Editing a minibinder against a mycobacterial AMP-binding protein

The target was an AMP-binding protein from Mycobacteriaceae, possibly one domain of it.

Target sequence: MAETIQQLVLARATDDSIGLIYRGQTWTWRAHLAAAARHAAALIGIADPTRPLHVGTLLGNTPAMTTAMAAAAQGGYILCAINNTRRGEGLLRDIRKSDVQVLLVDAEHRPLIDAVDLPDVTVI

Starting minibinder: MEDFINDSFLDLLIKHIMNRIPDISEEEVIELLEKVLKVKSEKALRKIKRRAKKLFKEKKIEYGNPNSAEKITIEKEIRFILALAKGSKIEIDD

Co-folded model of the target and the binder:
Amino acid sequence: MAETIQQLVLARATDDSIGLIYRGQTWTWRAHLAAAARHAAALIGIADPTRPLHVGTLLGNTPAMTTAMAAAAQGGYILCAINNTRRGEGLLRDIRKSDVQVLLVDAEHRPLIDAVDLPDVTVI
Amino acid sequence: MEDFINDSFLDLLIKHIMNRIPDISEEEVIELLEKVLKVKSEKALRKIKRRAKKLFKEKKIEYGNPNSAEKITIEKEIRFILALAKGSKIEIDD
């Protein structure tokens, strides 16, 4: 049995069986993890190297969230999933406490942060 | 599920939880794993308890770890790790 999460990912990265299903669409493990690897590379490429790479999510239960987890597992950076049921000052506190450089936000949750000042955070 | 509950995999899961929630108690780790792994047998529960007890005795805890996560986030991470290990598909329901 693999001793690390990265070993598990490596074993699955060449698996042509179905790894992800969403709304009738399917992806193999290989395709899913390859896409996540590209996502991780892009995030690492925009990160400020003088700060720890913390990537936050404010996402629903969609492939974007699963991809974010797979990307963090492959990229080796810290994923901070922000509680998407919080609002106002509680949400802002959660985001700032996580010390994220990048916050991944879907269209559903974007309005929650539009009026909030996040000066050290790149919102994507 | 019980066939996948072996010592090395439990250690991987427990270490992941302890790293992501540094101040989590041994009892909370056991409860979380019982829930996520859908433990039904006393044999599996005893394995979980034994591995958690061992790892909590061995850990060195440093204060001030900024990598804390909420328990609901950890449940999603554990389910993802399980899918990787089993090669089973992740089915997302909206």
């Amino acid at each position: 049995m693999a001793e690390t999460i990265q070993q598990l990912v490596l074993a699955r990265a060449t698996d042509d069986s179905i790894g992800l299903i969403y709304r009738g669409q399917t992806w193999t493990w290989r395709a899913h993890l390859a896409a996540a690897a590209r996502h991780a590379a892009a995030l690492i490429g925009i990160a400020d190297p003088t700060r720890p790479l913390h990537v936050g999510t404010l996402l629903g239960n969609t492939p974007a969230m699963t991809t974010a987890m797979a990307a963090a597992a492959q990229g080796g950076y810290i994923l901070c999933a922000i509680n998407n049921t919080r609002r106002g000052e509680g949400l802002l506190r959660d985001i700032r406490k996580s010390d994220v450089q990048v916050l991944l936000v879907d269209a559903e949750h974007r309005p929650l942060i539009d009026a909030v000042d996040l000066p050290d955070v790149t919102v994507i | 599920m019980e066939d996948f509950i072996n010592d090395s995999f439990l250690d991987l899961l427990i270490k992941h939880i302890m790293n992501r929630i540094p101040d989590i108690s041994e009892e909370e780790v056991i409860e979380l794993l019982e829930k996520v792994l859908k433990v039904k047998s006393e044999k599996a529960l005893r394995k979980i308890k034994r591995r958690a007890k061992k790892l909590f005795k061995e850990k060195k805890i440093e204060y001030g770890n900024p990598n804390s996560a909420e328990k609901i986030t950890i449940e999603k991470e554990i389910r993802f790790i399980l899918a990787l290990a089993k090669g089973s598909k992740i089915e997302i329901d909206d």

Every structure and binding effect described here is a computational prediction, not a measurement.

The first step changed the binder's F to I at position 4, L to G at 84 and G to S at 87. F4 had no stable contact and G87 only grazed the target, while L84, in the fourth helix, nestled among target L8, V9, R12 and W29. Predicted binding, given these edits, dropped. S87 gained hydrogen bonds to target D15 and S17, but G84 kept only its backbone bond to R12. Losing leucine's greasy side chain probably outweighed the gains. The start remained the parent, the design each step built on.

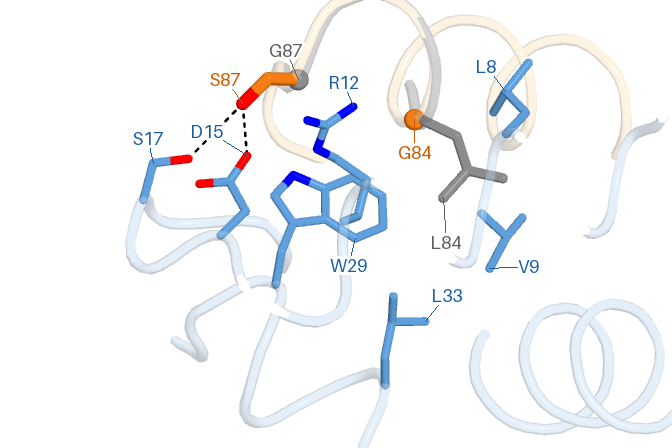
L to G at 84 and G to S at 87 near target L8, R12, D15 and W29, with old side chains gray, new ones orange and target residues blue. The close-ups each come from a single predicted structure, whose polar contacts are dashed; the description keeps to bonds found in a majority of the models.

Next came F to V at position 9, L to A at 12 and I to S at 92. In the first helix, F9 brushed target L8 and L12 rested on E3 and T4. In the tail, I92 lay against target L20, Y22 and N61 to P63. Here the edits lowered predicted binding. V9 and A12 lost touch, and S92 retained only T62 and its backbone pairing with I21. Smaller side chains likely left too little nonpolar surface buried.

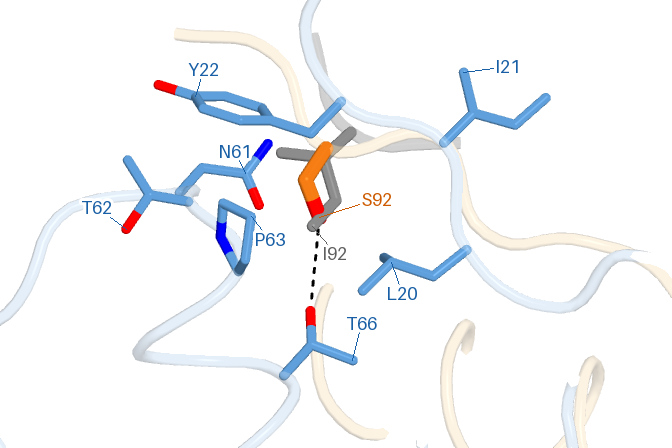
I to S at 92, with target L20, Y22, T62 and P63.

The third step made E to D at position 70, K to A at 76 and I to E at 81. E70 had hydrogen-bonded to target N83, K76 had skimmed M69, and I81 had leaned on I5. For modelled binding, the trio was very harmful. No reliable complex emerged. A charge beside the target's nonpolar I5 was one plausible cause.

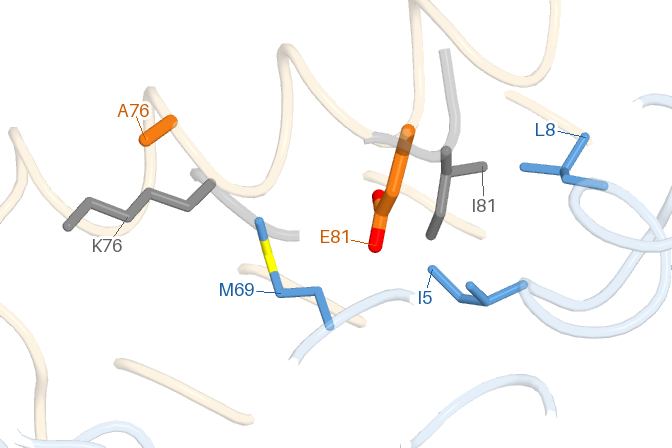
I to E at 81 and K to A at 76, with target I5, L8 and M69.

Then came I to V at position 81, A to E at 85 and D to E at 94. I81 met target I5, A85 touched L8 and bonded to R12 through its backbone, and the binder's D94 formed a salt bridge with target R23. Predicted binding stayed about level. All three replacements kept those contacts, which probably explained the tie, and the parent was retained.

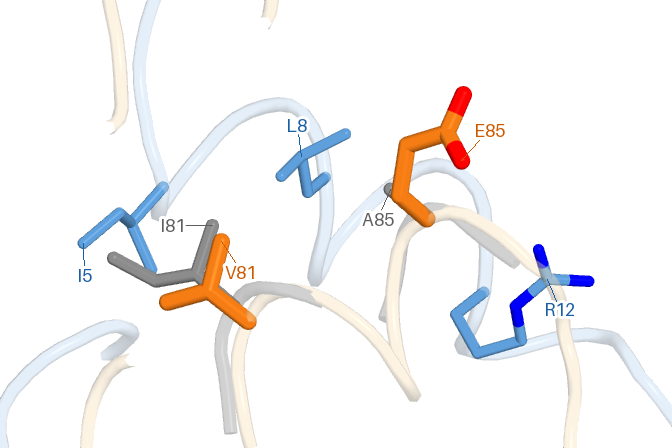
A to E at 85 and I to V at 81, with target I5, L8 and R12.

The fifth step tried E to H at position 77, L to P at 84 and I to L at 92. E77 had lightly touched target M69 and L79, while L84 and I92 held their nonpolar patches. Here the edits sharply lowered predicted binding, and the binder could not be placed with confidence. Proline lacks the backbone hydrogen a helix relies on, making it the likeliest culprit.

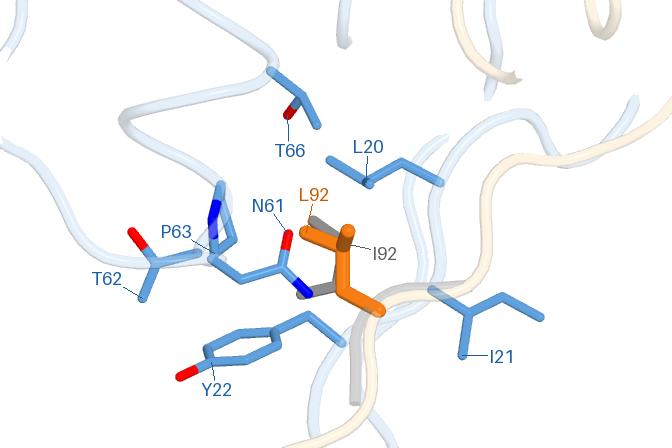
I to L at 92, with target L20, Y22 and P63.

The following edits were N to F at position 67, I to N at 81 and K to Q at 89. Loop residue N67 had contacted target I78, I81 had met I5, and K89 had lain along I18, G19 and I21. For predicted binding, they were largely inconsequential, so the parent stayed. F67 reached target C80, I82, D94 and S98, Q89 lost G19, and N81 still met I5. Position 81 apparently tolerated a neutral polar group, unless F67 masked a cost.

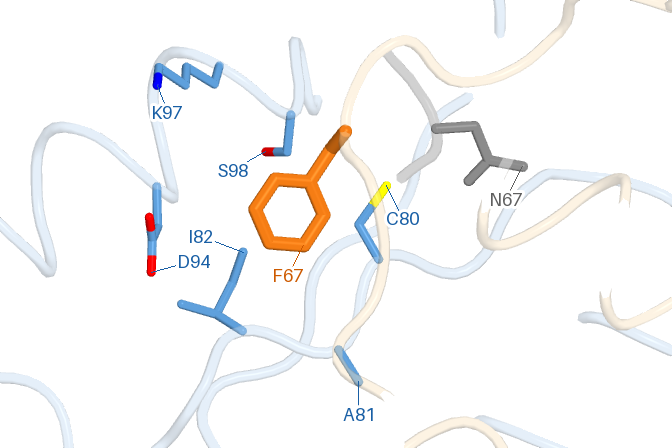
N to F at 67, with target C80, I82, D94 and S98 and the old binder laid onto the new pose.

Step seven changed N to G at position 6 and A to L at 83. N6 had only grazed target M1, and A83 had sat against W29. Computed binding, given this pair, fell. G6 made no lasting contact, and L83, despite its size, hardly reached W29. That spot perhaps suited a small side chain.

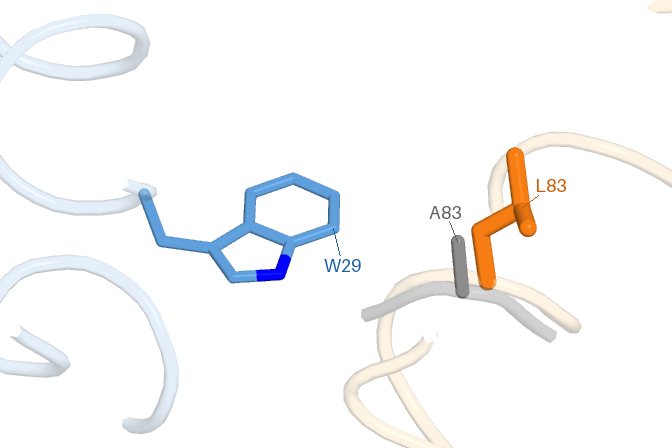
A to L at 83, with target W29.

Next were A to W at position 83 and L to Q at 84, neighbors that both touched target W29. Here the edits greatly reduced predicted binding, leaving no trustworthy pose. Tryptophan may have crowded the site, and glutamine put a polar group on a mostly greasy surface. Either could have been responsible.

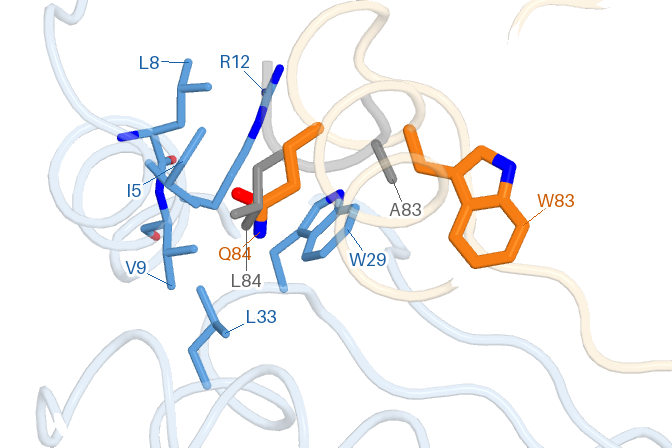
L to Q at 84 and A to W at 83, with target L8, V9, R12 and W29.

The ninth step made L to Q at position 12 and F to I at 80. L12 had covered target E3 and T4, and F80 had pressed against M69 and A70. For expected binding, the pair was severely harmful. Without a dependable structure, the lost ring and the new polar side chain both remained suspects.

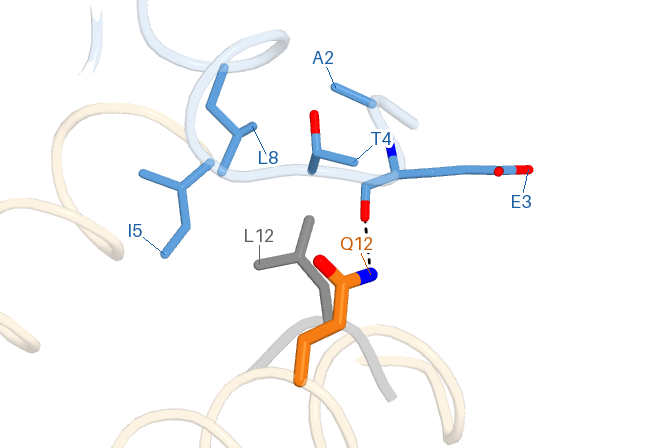
L to Q at 12, with target E3, T4 and I5.

Then came F to L at position 9, L to R at 84 and A to K at 85. All three originals touched target L8, F9 only faintly, and the latter two made backbone bonds to R12. Predicted binding plunged, and the pose became uncertain. Two positive charges beside the target's positive R12 probably fitted poorly.

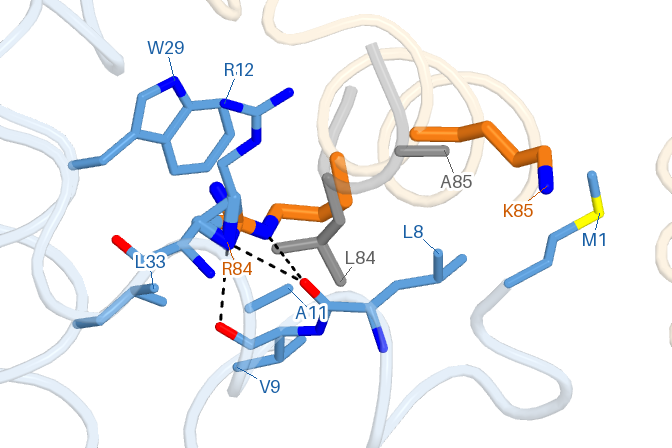
L to R at 84 and A to K at 85, with target L8, V9 and R12.

The eleventh step tried F to Y at position 4, L to Q at 84 and A to S at 85. F4 had no regular partner, while L84 and A85 lay by target L8 and R12. Here the edits cut modelled binding steeply, with no convincing complex. Glutamine at 84 had now failed in different company, strengthening the case against polarity there.

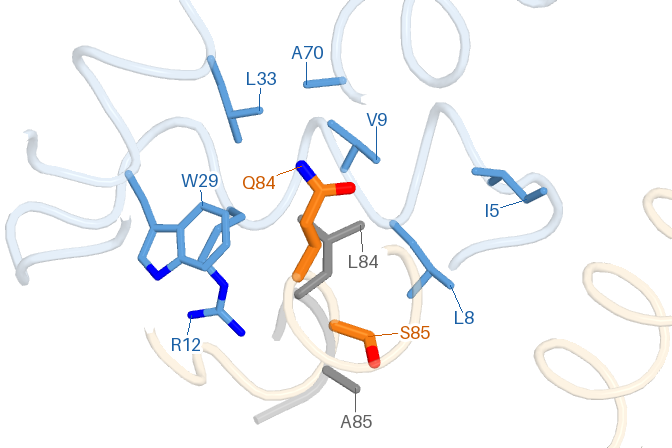
L to Q at 84 and A to S at 85, with target L8, R12 and W29.

The next edits were E to D at position 70, E to A at 77 and F to I at 80. E70 had bonded to target N83, E77 had skimmed M69 and L79, and F80 had met M69 and A70. For predicted binding, they were harmful. The placement was unreliable, so contacts offered no explanation, though D70 and I80 had each appeared in an earlier loss.

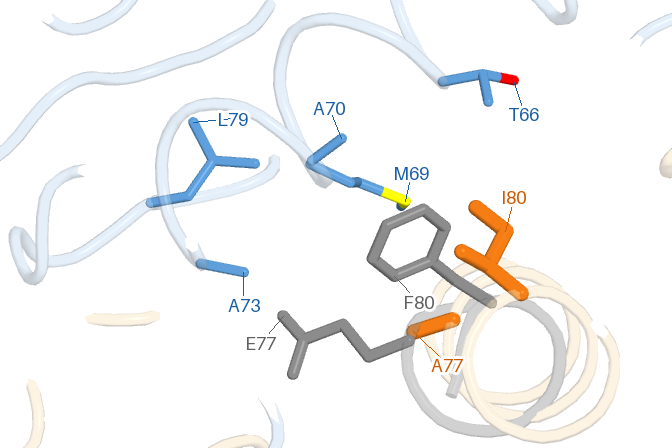
F to I at 80 and E to A at 77, with target M69, A70 and L79.

Step thirteen changed R to S at position 20, F to Y at 80 and I to V at 81. R20 had hydrogen-bonded to the backbone of target L79, F80 had faced M69 and A70, and I81 had touched I5. Computed binding held roughly level, and the parent stood. S20 lost contact and V81 kept I5, while Y80 lay against target W29, H32, T66 and A70 and hydrogen-bonded to H32. One bond may have offset the other.

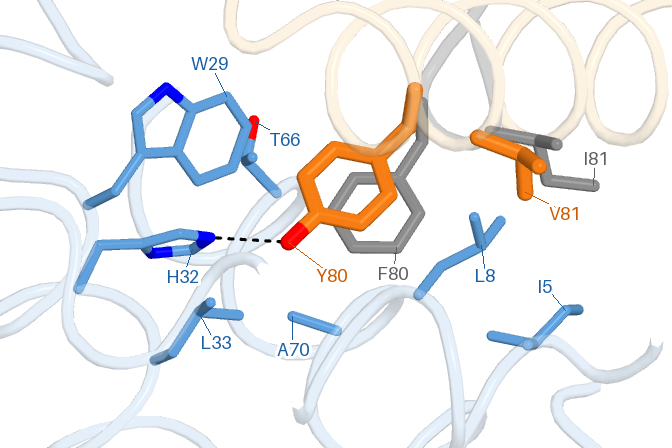
F to Y at 80 and I to V at 81, with target I5, W29, H32 and T66.

Then came T to P at position 73, E to R at 77 and L to V at 84. T73 had hydrogen-bonded to the backbone of target A81, E77 had brushed M69 and L79, and L84 had filled its patch by W29. Here the edits kept predicted binding about steady, and none was adopted. P73 lost its bond, R77 gained one to the backbone of target L79, and V84 preserved all of leucine's partners. A smaller hydrophobic residue seemed sufficient at 84.

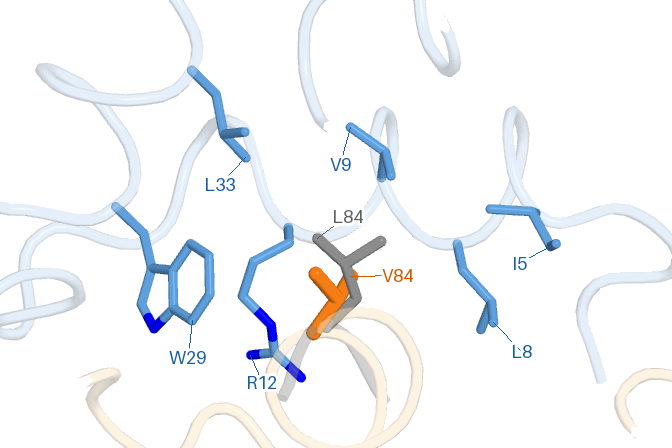
L to V at 84, with target L8, V9, R12 and W29.

The fifteenth step made L to N at position 12, F to M at 80 and I to V at 92. The originals had met target E3 and T4, M69 and A70, and the patch around Y22, respectively. For modelled binding, the set was very damaging, and no credible pose remained. The harsher edit to serine at 92 had left a pose intact, so suspicion fell more on positions 12 and 80.

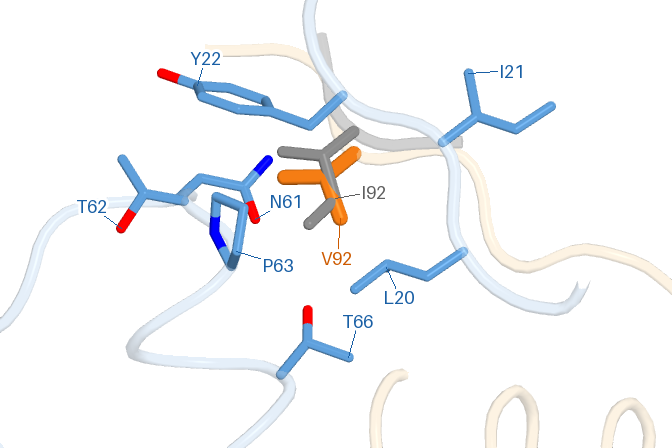
I to V at 92, with target L20, Y22 and P63.

Next were L to Q at position 84 and I to N at 90. Both originals touched target W29, and tail residue I90 also met L20 and paired its backbone with G19 and I21. Predicted binding dropped steeply, with no well-defined complex. Two polar amides probably served this nonpolar surface badly, although Q84 obscured the cost of N90.

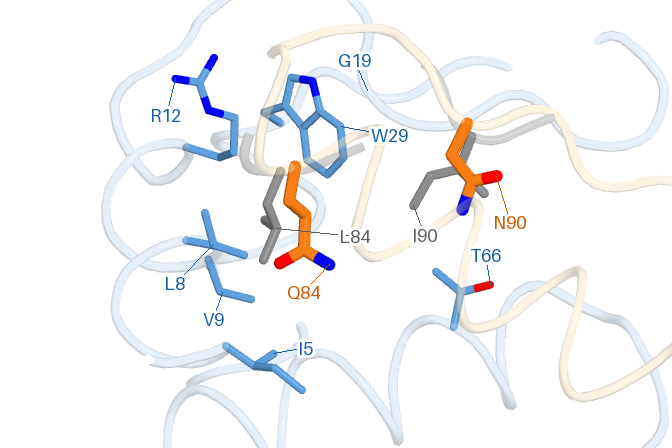
L to Q at 84 and I to N at 90, with target V9, R12, G19 and W29.

Step seventeen tried F to Y at position 80 and E to W at 91. F80 had rested on target M69 and A70, and E91 on I21. Here the edits raised predicted binding, and this design became the parent. Y80 again spread onto target W29, H32 and T66 and hydrogen-bonded to H32, while W91 offered I21 a broad nonpolar face. Both were plausible gains, but tyrosine had only tied in other company, so neither could take sole credit.

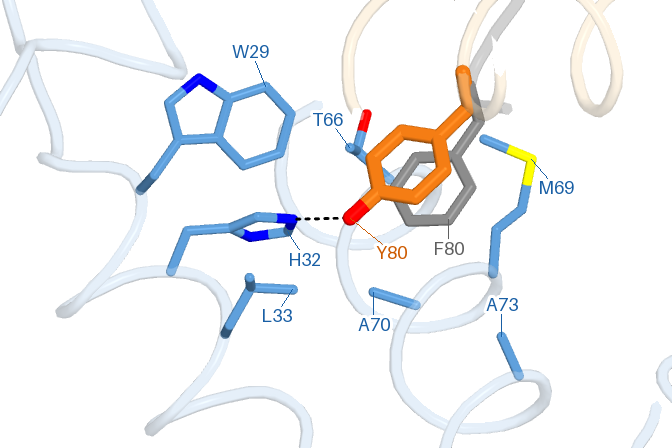
F to Y at 80, with target W29, H32, T66 and A70.

The new parent received R to Q at position 20, E to N at 70 and I to L at 81. R20 bonded to the backbone of target L79, E70 now simply rested against N83, and I81 touched I5. For predicted binding, the edits were beneficial, and all were kept. Q20 only grazed target L79 and A81, but N70 hydrogen-bonded to N83 and L81 reached M69 as well as I5. Those additions likely outweighed the lost bond.

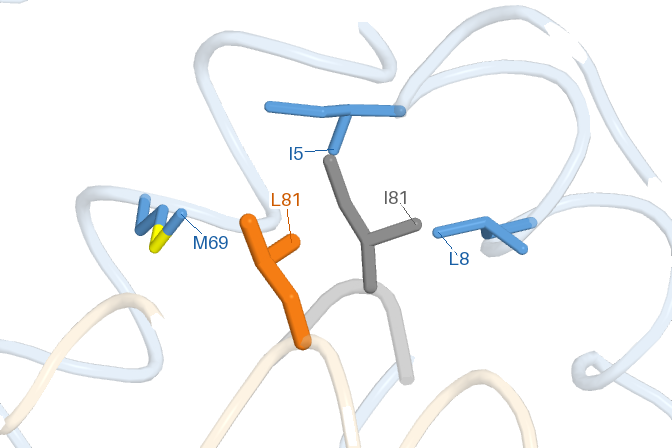
I to L at 81, with target I5, L8 and M69.

That design, carrying Q20, N70, Y80, L81 and W91, was the best overall. It had a confidently modelled interface and was predicted to bind far better than the start.

Final sequence: MEDFINDSFLDLLIKHIMNQIPDISEEEVIELLEKVLKVKSEKALRKIKRRAKKLFKEKKIEYGNPNSANKITIEKEIRYLLALAKGSKIWIDD

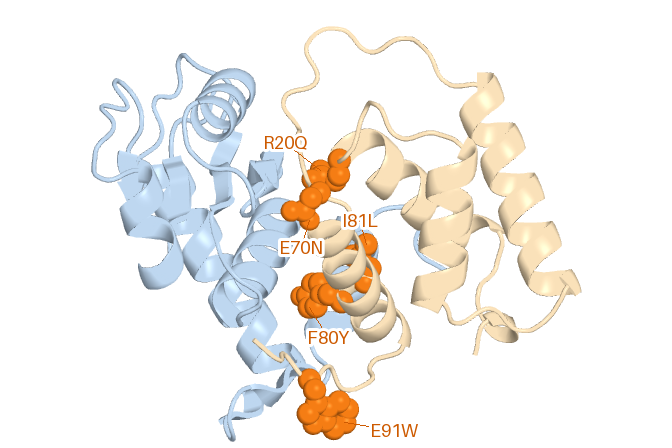
The final complex, with the target pale blue, the binder pale orange and side chains that differ from the start as orange spheres.

Since edits always came in groups, each preference was an inference. The predictions favored a binder whose fourth helix covered the target's nonpolar surface, with leucine or valine at 84 against target L8, V9, R12 and W29, and a small residue at 83. They favored an aromatic ring at 80, with tyrosine able to bond to target H32, and a neutral residue at 81, where leucine spanned target I5 and M69. Elsewhere they favored leucine at 12, asparagine at 70 facing target N83, and a tail of I90, W91 and I92 paired along the target's G19 to Y22 strand, ending in an acid near target R23. They argued against glycine, proline, or polar and charged residues at 84, bulk at 83, losing the ring at 80, and small or polar replacements at 12, 90 and 92.